Interviewer: The target is bacterial SsrA-binding protein: MVDLNDKTVATNRRARHEYDILDTWEAGLVLQGSEVKSLRESKVQIAESYVRPEGPELWLIGLHINPYSKTGNLATGHEPDQPRKLLMHRKEINQIIDHIDRDGLTVIPLKLYFSKGRAKIEIALARGRKLHDKRQAIAKRESQRETERSMARNQRNRS

The starting design is an 86-residue minibinder: MTLKEAFEELERNVRAPDPTILRDMMEIKRATAKEYGDEELASLAFHELREGYVRYLRPGRDAEKYRRTIEKIYEEVVLIGKLIQQ

The predicted pose of the binder on its target:
Amino acid sequence: MVDLNDKTVATNRRARHEYDILDTWEAGLVLQGSEVKSLRESKVQIAESYVRPEGPELWLIGLHINPYSKTGNLATGHEPDQPRKLLMHRKEINQIIDHIDRDGLTVIPLKLYFSKGRAKIEIALARGRKLHDKRQAIAKRESQRETERSMARNQRNRS
Amino acid sequence: MTLKEAFEELERNVRAPDPTILRDMMEIKRATAKEYGDEELASLAFHELREGYVRYLRPGRDAEKYRRTIEKIYEEVVLIGKLIQQ
């Protein structure tokens, strides 16, 4: 039986493949009751979500929490894709904003879970590969192929 | 929507609410994968657009700098896409 006080709800598996993770923090989430109910059923999509500063606070954008739709529970509702404010220490928020501003890094969620009965999210300061890196990789392969063709031509001419 | 149209739509919507901008960036990802058949290229385009959005479109932001960033990303995506197709 899963302990409802401590439970992993969603993991951003693509994040670990797409990013170099530099640092992580735990944050709380400002949630409506219907959102908590949906999370307990794991009715959430965390992929493609990200963290954005807005004024002095950090907000999770693009987290999809399915409507909690039981037949007799029509009085409660939430916007599935609404921004959600992160709850964390001011010092941590300031450190993260400074890194976004100075280092051009991104902040993405890694894992959404319950800890001691409260919804928590692990967020990461991350560096991803760039379009420039992909272009250089293609150019490198073409340069290597050209060298190999030239060497093959020279071998035939000497034989 | 074509790849060029998807980029133009994001450029038009740089001041829109976050859900609209995320939707436009996701459409660019979809259109890139469709045009060039390369999921990595699509993912890289999406990630760089999102990084630029967070960096340049906060309060006190420079929407014109983000528009120029969108244009640079478009040019790079097309360049890489054509190289892949060779």

Where do they meet?

Designer: Binder helices 2 and 3 lie against target E48, Y50 and R52, with helix 3 also reaching target E18 and Y19. Helices 3 and 4 meet target L131 and its basic neighbours R129, K130, K134 and R135. Every structure and binding effect here is a computed prediction, not a measurement.

Interviewer: Each mutant is made from, and compared with, the incumbent, the best design so far. What about D to G at position 18, K to F at 29 and L to I at 44?

Designer: The modelled interaction gets much weaker. Glycine loses the aspartate's salt bridge to target R52 and its contact with I61, and phenylalanine loses the lysine's bridge to target E48. Isoleucine keeps the leucine's partners, so the lost charge pairs are the likelier cause.

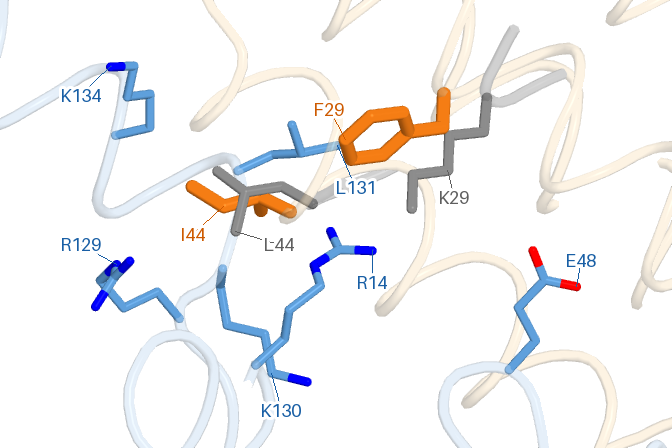
L to I at position 44 and K to F at 29 near target E48, L131 and K134, with old side chains gray, new ones orange and target residues blue. In every panel, a dashed line is a polar contact in that particular model; the text goes by what most predictions agree on, which may be fewer bonds.

Interviewer: And E to M at position 51, R to E at 61 and I to M at 73?

Designer: This mutant is less likely to bind, by the model. Binder position 51 trades a salt bridge with target K130 for contact with G104. Binder M73 settles against target L131, while position 61 makes no lasting contact. The added packing may not repay the lost bridge.

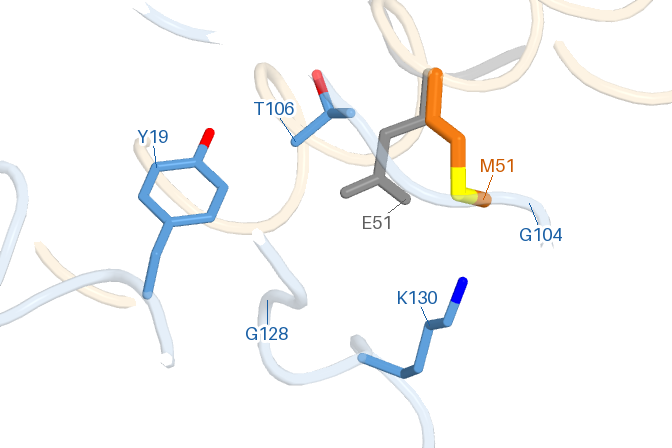
E to M at position 51, with target G104, T106 and K130.

Interviewer: What happens with E to W at position 40 and R to H at 50?

Designer: Binding becomes far less likely, by the model, and the mutant cannot be placed reliably. In the incumbent, E40 pairs with target R129 and K134, while binder R50 hydrogen-bonds to target Y19 and the E48 backbone and rests on Y50. Tryptophan lacks the charge and histidine the reach, so either could be responsible.

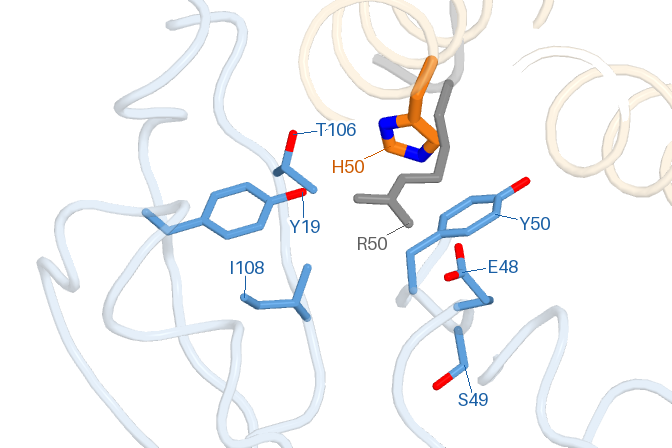
R to H at position 50, with target Y19, E48 and Y50.

Interviewer: How about M to Y at position 26, L to E at 44 and H to F at 47?

Designer: The modelled interaction is much weaker, with no dependable arrangement. Binder L44 lies against target R129, L131 and K134, where a partly buried charge may be costly. Phenylalanine cannot make the histidine's hydrogen bonds to target E18 and Y19, and tyrosine adds bulk near target E48.

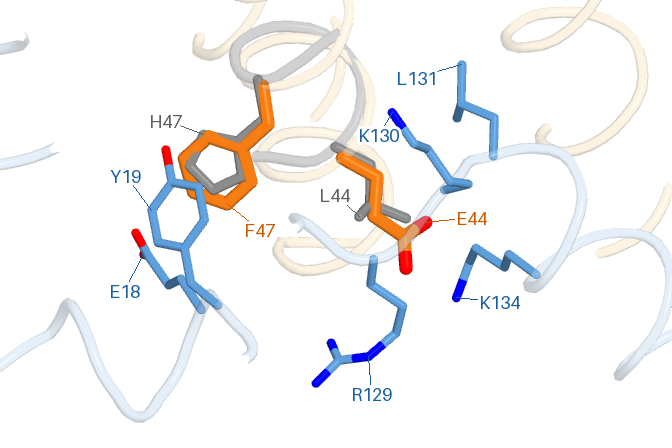
L to E at position 44 and H to F at 47, with target E18, Y19, L131 and K134.

Interviewer: And E to L at position 40, E to D at 48 and I to M at 80?

Designer: By the model, it is much less likely to bind, and its placement is uncertain. Leucine cannot form the salt bridges of binder E40. Aspartate may be too short for the hydrogen bond from binder E48 to the target L131 backbone, and methionine may fit less snugly than isoleucine among target L131, K134 and R135.

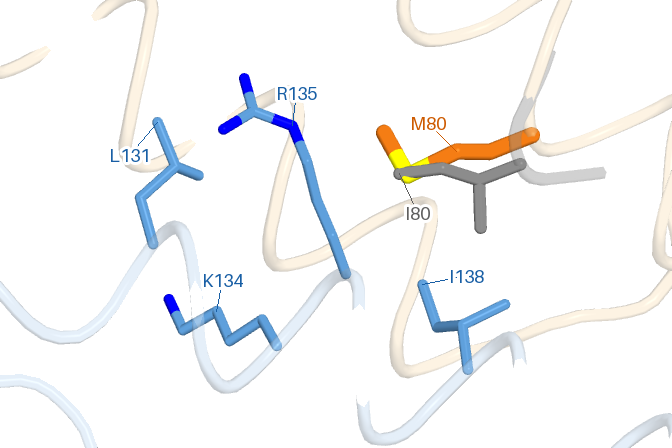
I to M at position 80, with target L131, K134 and R135.

Interviewer: What of A to E at position 45 and L to F at 83?

Designer: The modelled interaction weakens sharply, leaving no trustworthy complex. The alanine only grazes target L131, and the leucine target R135 and I138, so lost contacts explain little. Larger side chains may not fit.

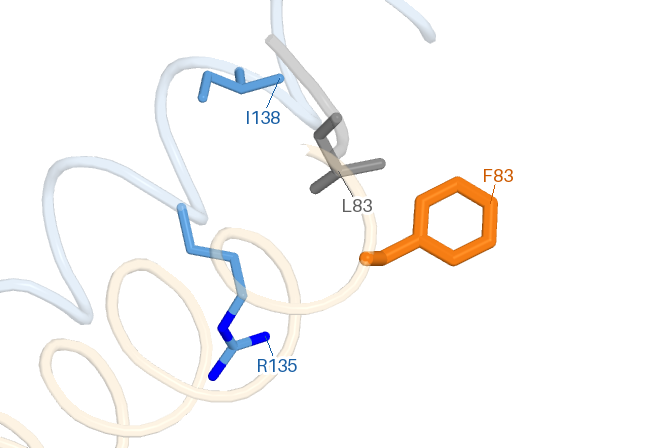
L to F at position 83, laid onto the incumbent's pose beside target R135 and I138.

Interviewer: And L to A at position 41, A to S at 45 and R to K at 58?

Designer: This one is far less likely to bind, by the model, and has no clear pose. Alanine shortens a side chain that covers target K134, and serine adds polarity near target L131. Lysine keeps the charge but may not reproduce the arginine's fit against target P53 and D101. Their effects cannot be separated.

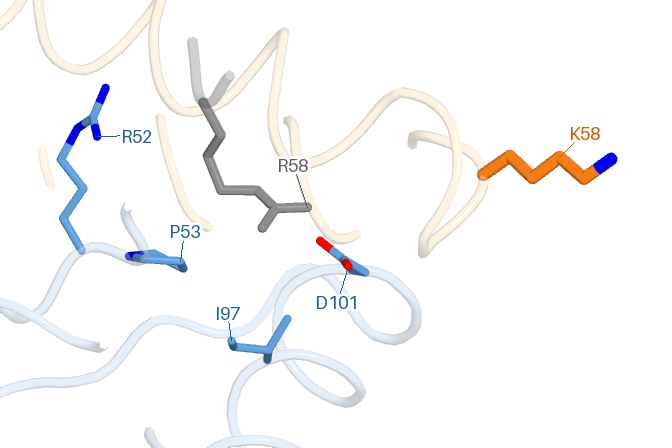
R to K at position 58, laid onto the incumbent's pose beside target P53 and D101.

Interviewer: What about E to Y at position 51 and E to Y at 76?

Designer: The modelled interaction gets much weaker. Binder Y51 touches target G104 and L105, and binder Y76 stays against target L131 and R135, but the salt bridges to target K130 and R135 vanish. Binder R50 also loses its bond to the target E48 backbone. Rings seem poor replacements for acids on this basic surface.

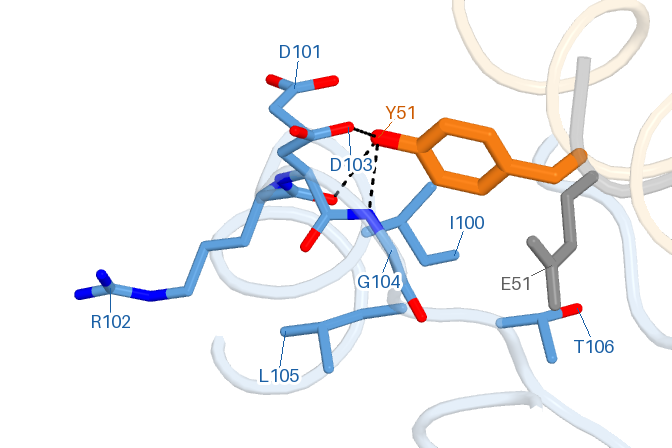
E to Y at position 51, with target G104, L105 and T106.

Interviewer: And E to Q at position 9 with M to R at 26?

Designer: The modelled interaction gets stronger, and this mutant becomes the incumbent. Where methionine simply rests against target E48, arginine forms a salt bridge. Binder position 9 has no stable target contact either way, so the bridge is the plausible cause, though both substitutions carry forward.

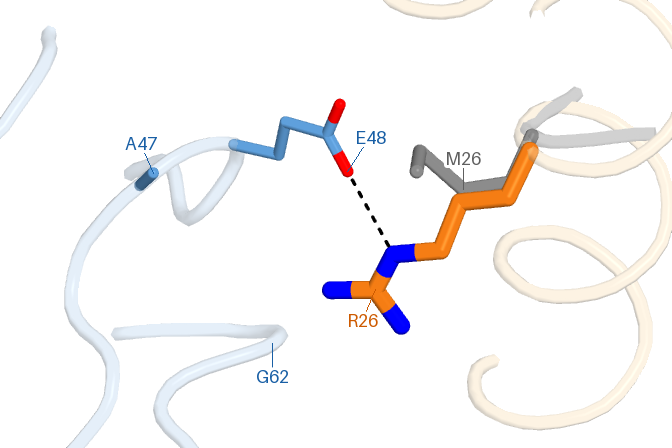
M to R at position 26, with target A47, E48 and G62.

Interviewer: How about L to W at position 22, E to Y at 40 and S to D at 43?

Designer: Binding is much less likely, by the model, and no reliable pose emerges. Tryptophan may crowd target E48 and Y50, which the leucine only brushes. Tyrosine removes an acid facing target K134, and aspartate puts one near target E18, where it may be repelled.

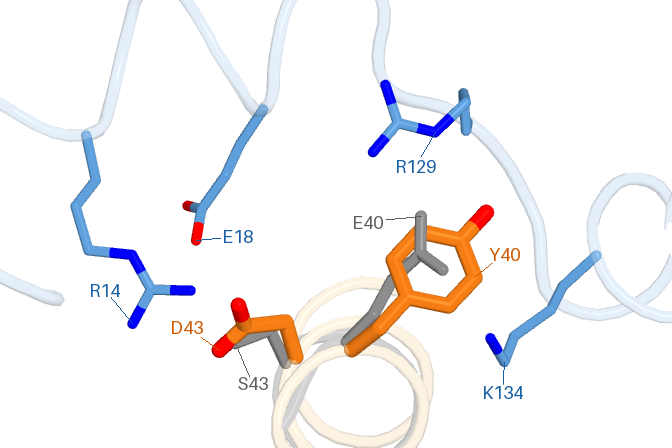
E to Y at position 40 and S to D at 43, laid onto the incumbent's pose beside target R14, E18, R129 and K134.

Interviewer: And D to E at position 18, S to R at 43 and Y to F at 66?

Designer: It is more likely to bind, by the model, and becomes the incumbent with all three substitutions. Binder E18 keeps the contacts with target R52 and I61 and, perhaps through its extra length, adds a hydrogen bond to Y50. Binder R43 bridges to target E18, though it lies against the like-charged target R14. Binder F66 makes no lasting contact. Elsewhere, binder L57 and L83 gain packing against target R52 and I138 respectively, while binder H47 loses its bond to target E18. No single substitution can take the credit.

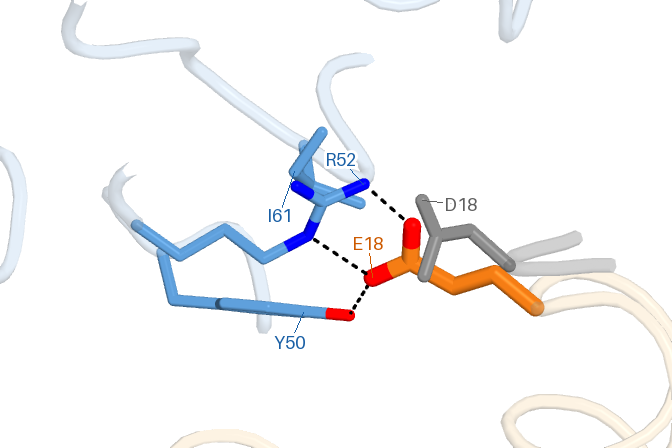
D to E at position 18, with target Y50, R52 and I61.

Interviewer: What happens with R to M at position 26, R to S at 43 and R to K at 68?

Designer: The modelled interaction becomes far weaker. Binder M26 touches target E48 without a salt bridge, and binder S43 swaps the bridge to target E18 for hydrogen bonds to R14 and E18. Binder L83 loses contact with target R135, while position 68 stays off the interface. The result fits a useful role for binder R26 without isolating it.

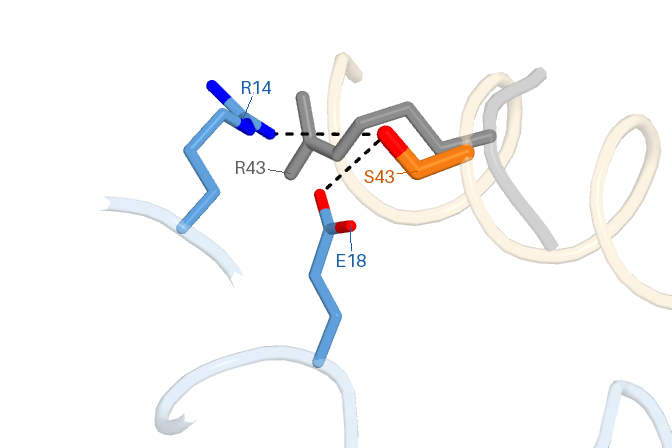
R to S at position 43, with target R14 and E18.

Interviewer: And E to R at position 40, L to S at 57 and L to V at 83?

Designer: By the model, this mutant is much less likely to bind. Target K134 loses its bridges from binder positions 38 and 40, plausibly because the new arginine repels it. Serine gives up the packing against target R52, and valine reaches target I138 but no longer R135.

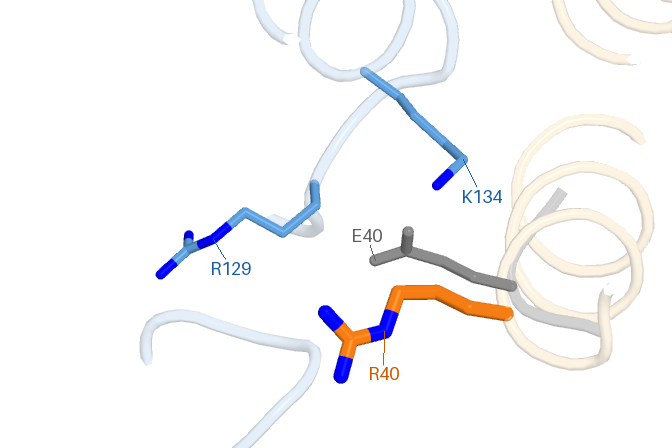
E to R at position 40, with target R129 and K134.

Interviewer: What about L to D at position 22, L to A at 44 and R to D at 50?

Designer: The modelled interaction weakens greatly, and the placement is unreliable. The incumbent's L22 and R50 both lean on target Y50. Aspartates would cover it poorly and bring negative charge near target E48, while alanine probably leaves a gap beside target L131.

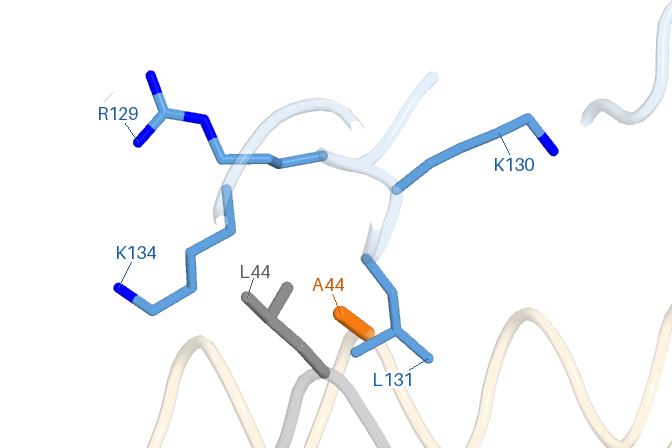
L to A at position 44, with target R129, L131 and K134.

Interviewer: And R to S at position 12, R to S at 43 and L to A at 79?

Designer: The modelled interaction is about the same, so the incumbent stays. Binder S43 and H47 hydrogen-bond to target E18, perhaps offsetting the lost salt bridge. Packing against target R135 thins, binder R50 shifts a hydrogen bond from the target E48 backbone to T106, and position 12 has no lasting contact. Since serine is tolerated at 43 here, losing binder R26 looks the likelier cause of the earlier drop.

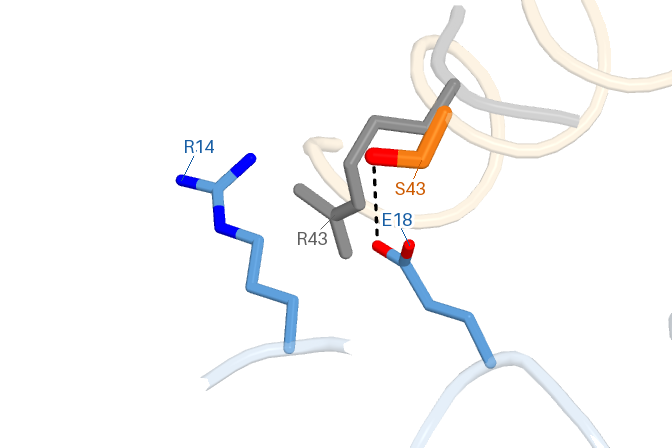
R to S at position 43, beside target R14 and E18.

Interviewer: How about R to E at position 50 and L to R at 79?

Designer: Binding is far less likely, by the model, with no credible pose. Both substitutions could set like charges together: binder E50 near target E48, and binder R79 near target R135. Glutamate also cannot donate the arginine's hydrogen bonds.

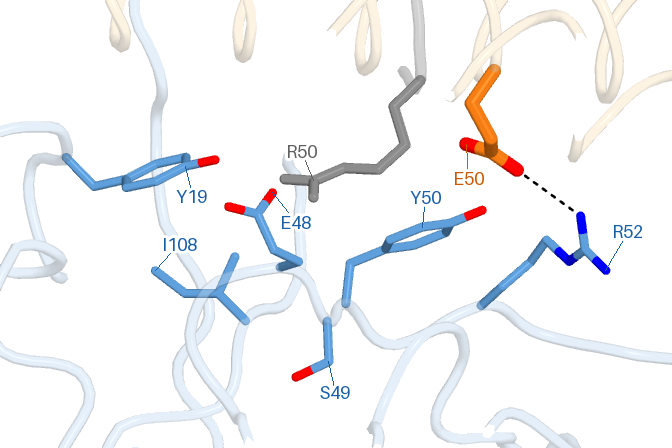
R to E at position 50, with target Y19, E48 and Y50.

Interviewer: Which design is best overall?

Designer: The incumbent, which carries E to Q at position 9, D to E at 18, M to R at 26, S to R at 43 and Y to F at 66. Its modelled interaction is much stronger than the starting design's, and its interface is confidently predicted.

Its sequence is: MTLKEAFEQLERNVRAPEPTILRDMREIKRATAKEYGDEELARLAFHELREGYVRYLRPGRDAEKFRRTIEKIYEEVVLIGKLIQQ

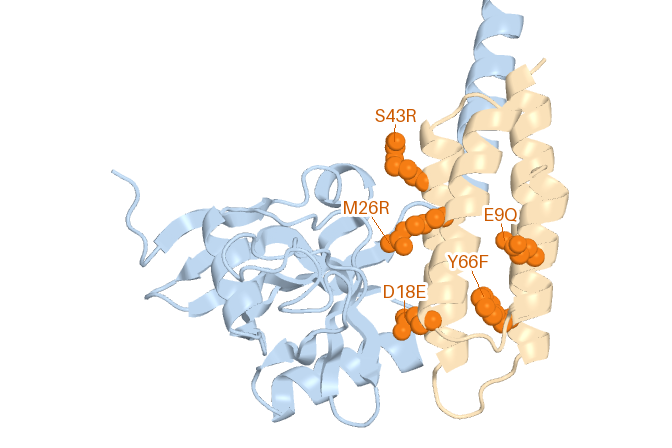
The whole final complex, with the target pale blue, the binder pale orange and side chains that differ from the start as orange spheres.

Interviewer: What does this target want from a binder?

Designer: The predictions favor matched charges around a closely fitted hydrophobic patch, though grouped substitutions make each position's role an inference. They favor binder acids at 18 for target R52, at 38 and 40 for K134, at 51 for K130 and at 76 for R135. They favor basic side chains at binder 26 and 29 for target E48, and arginine at 58 for target D101 and at 50 for target Y19, Y50 and the E48 backbone.

Binder L41, L44 and I80 supply aliphatic packing around target L131 and K134, while binder E48 reaches that leucine's backbone and binder H47 rests on target Y19. Positions 43 and 79 seem more forgiving, accepting serine and alanine together. The predictions argue against reversing paired charges, trading salt bridges for aromatic bulk, shrinking or charging the central leucines, and crowding binder positions 22, 45 and 83.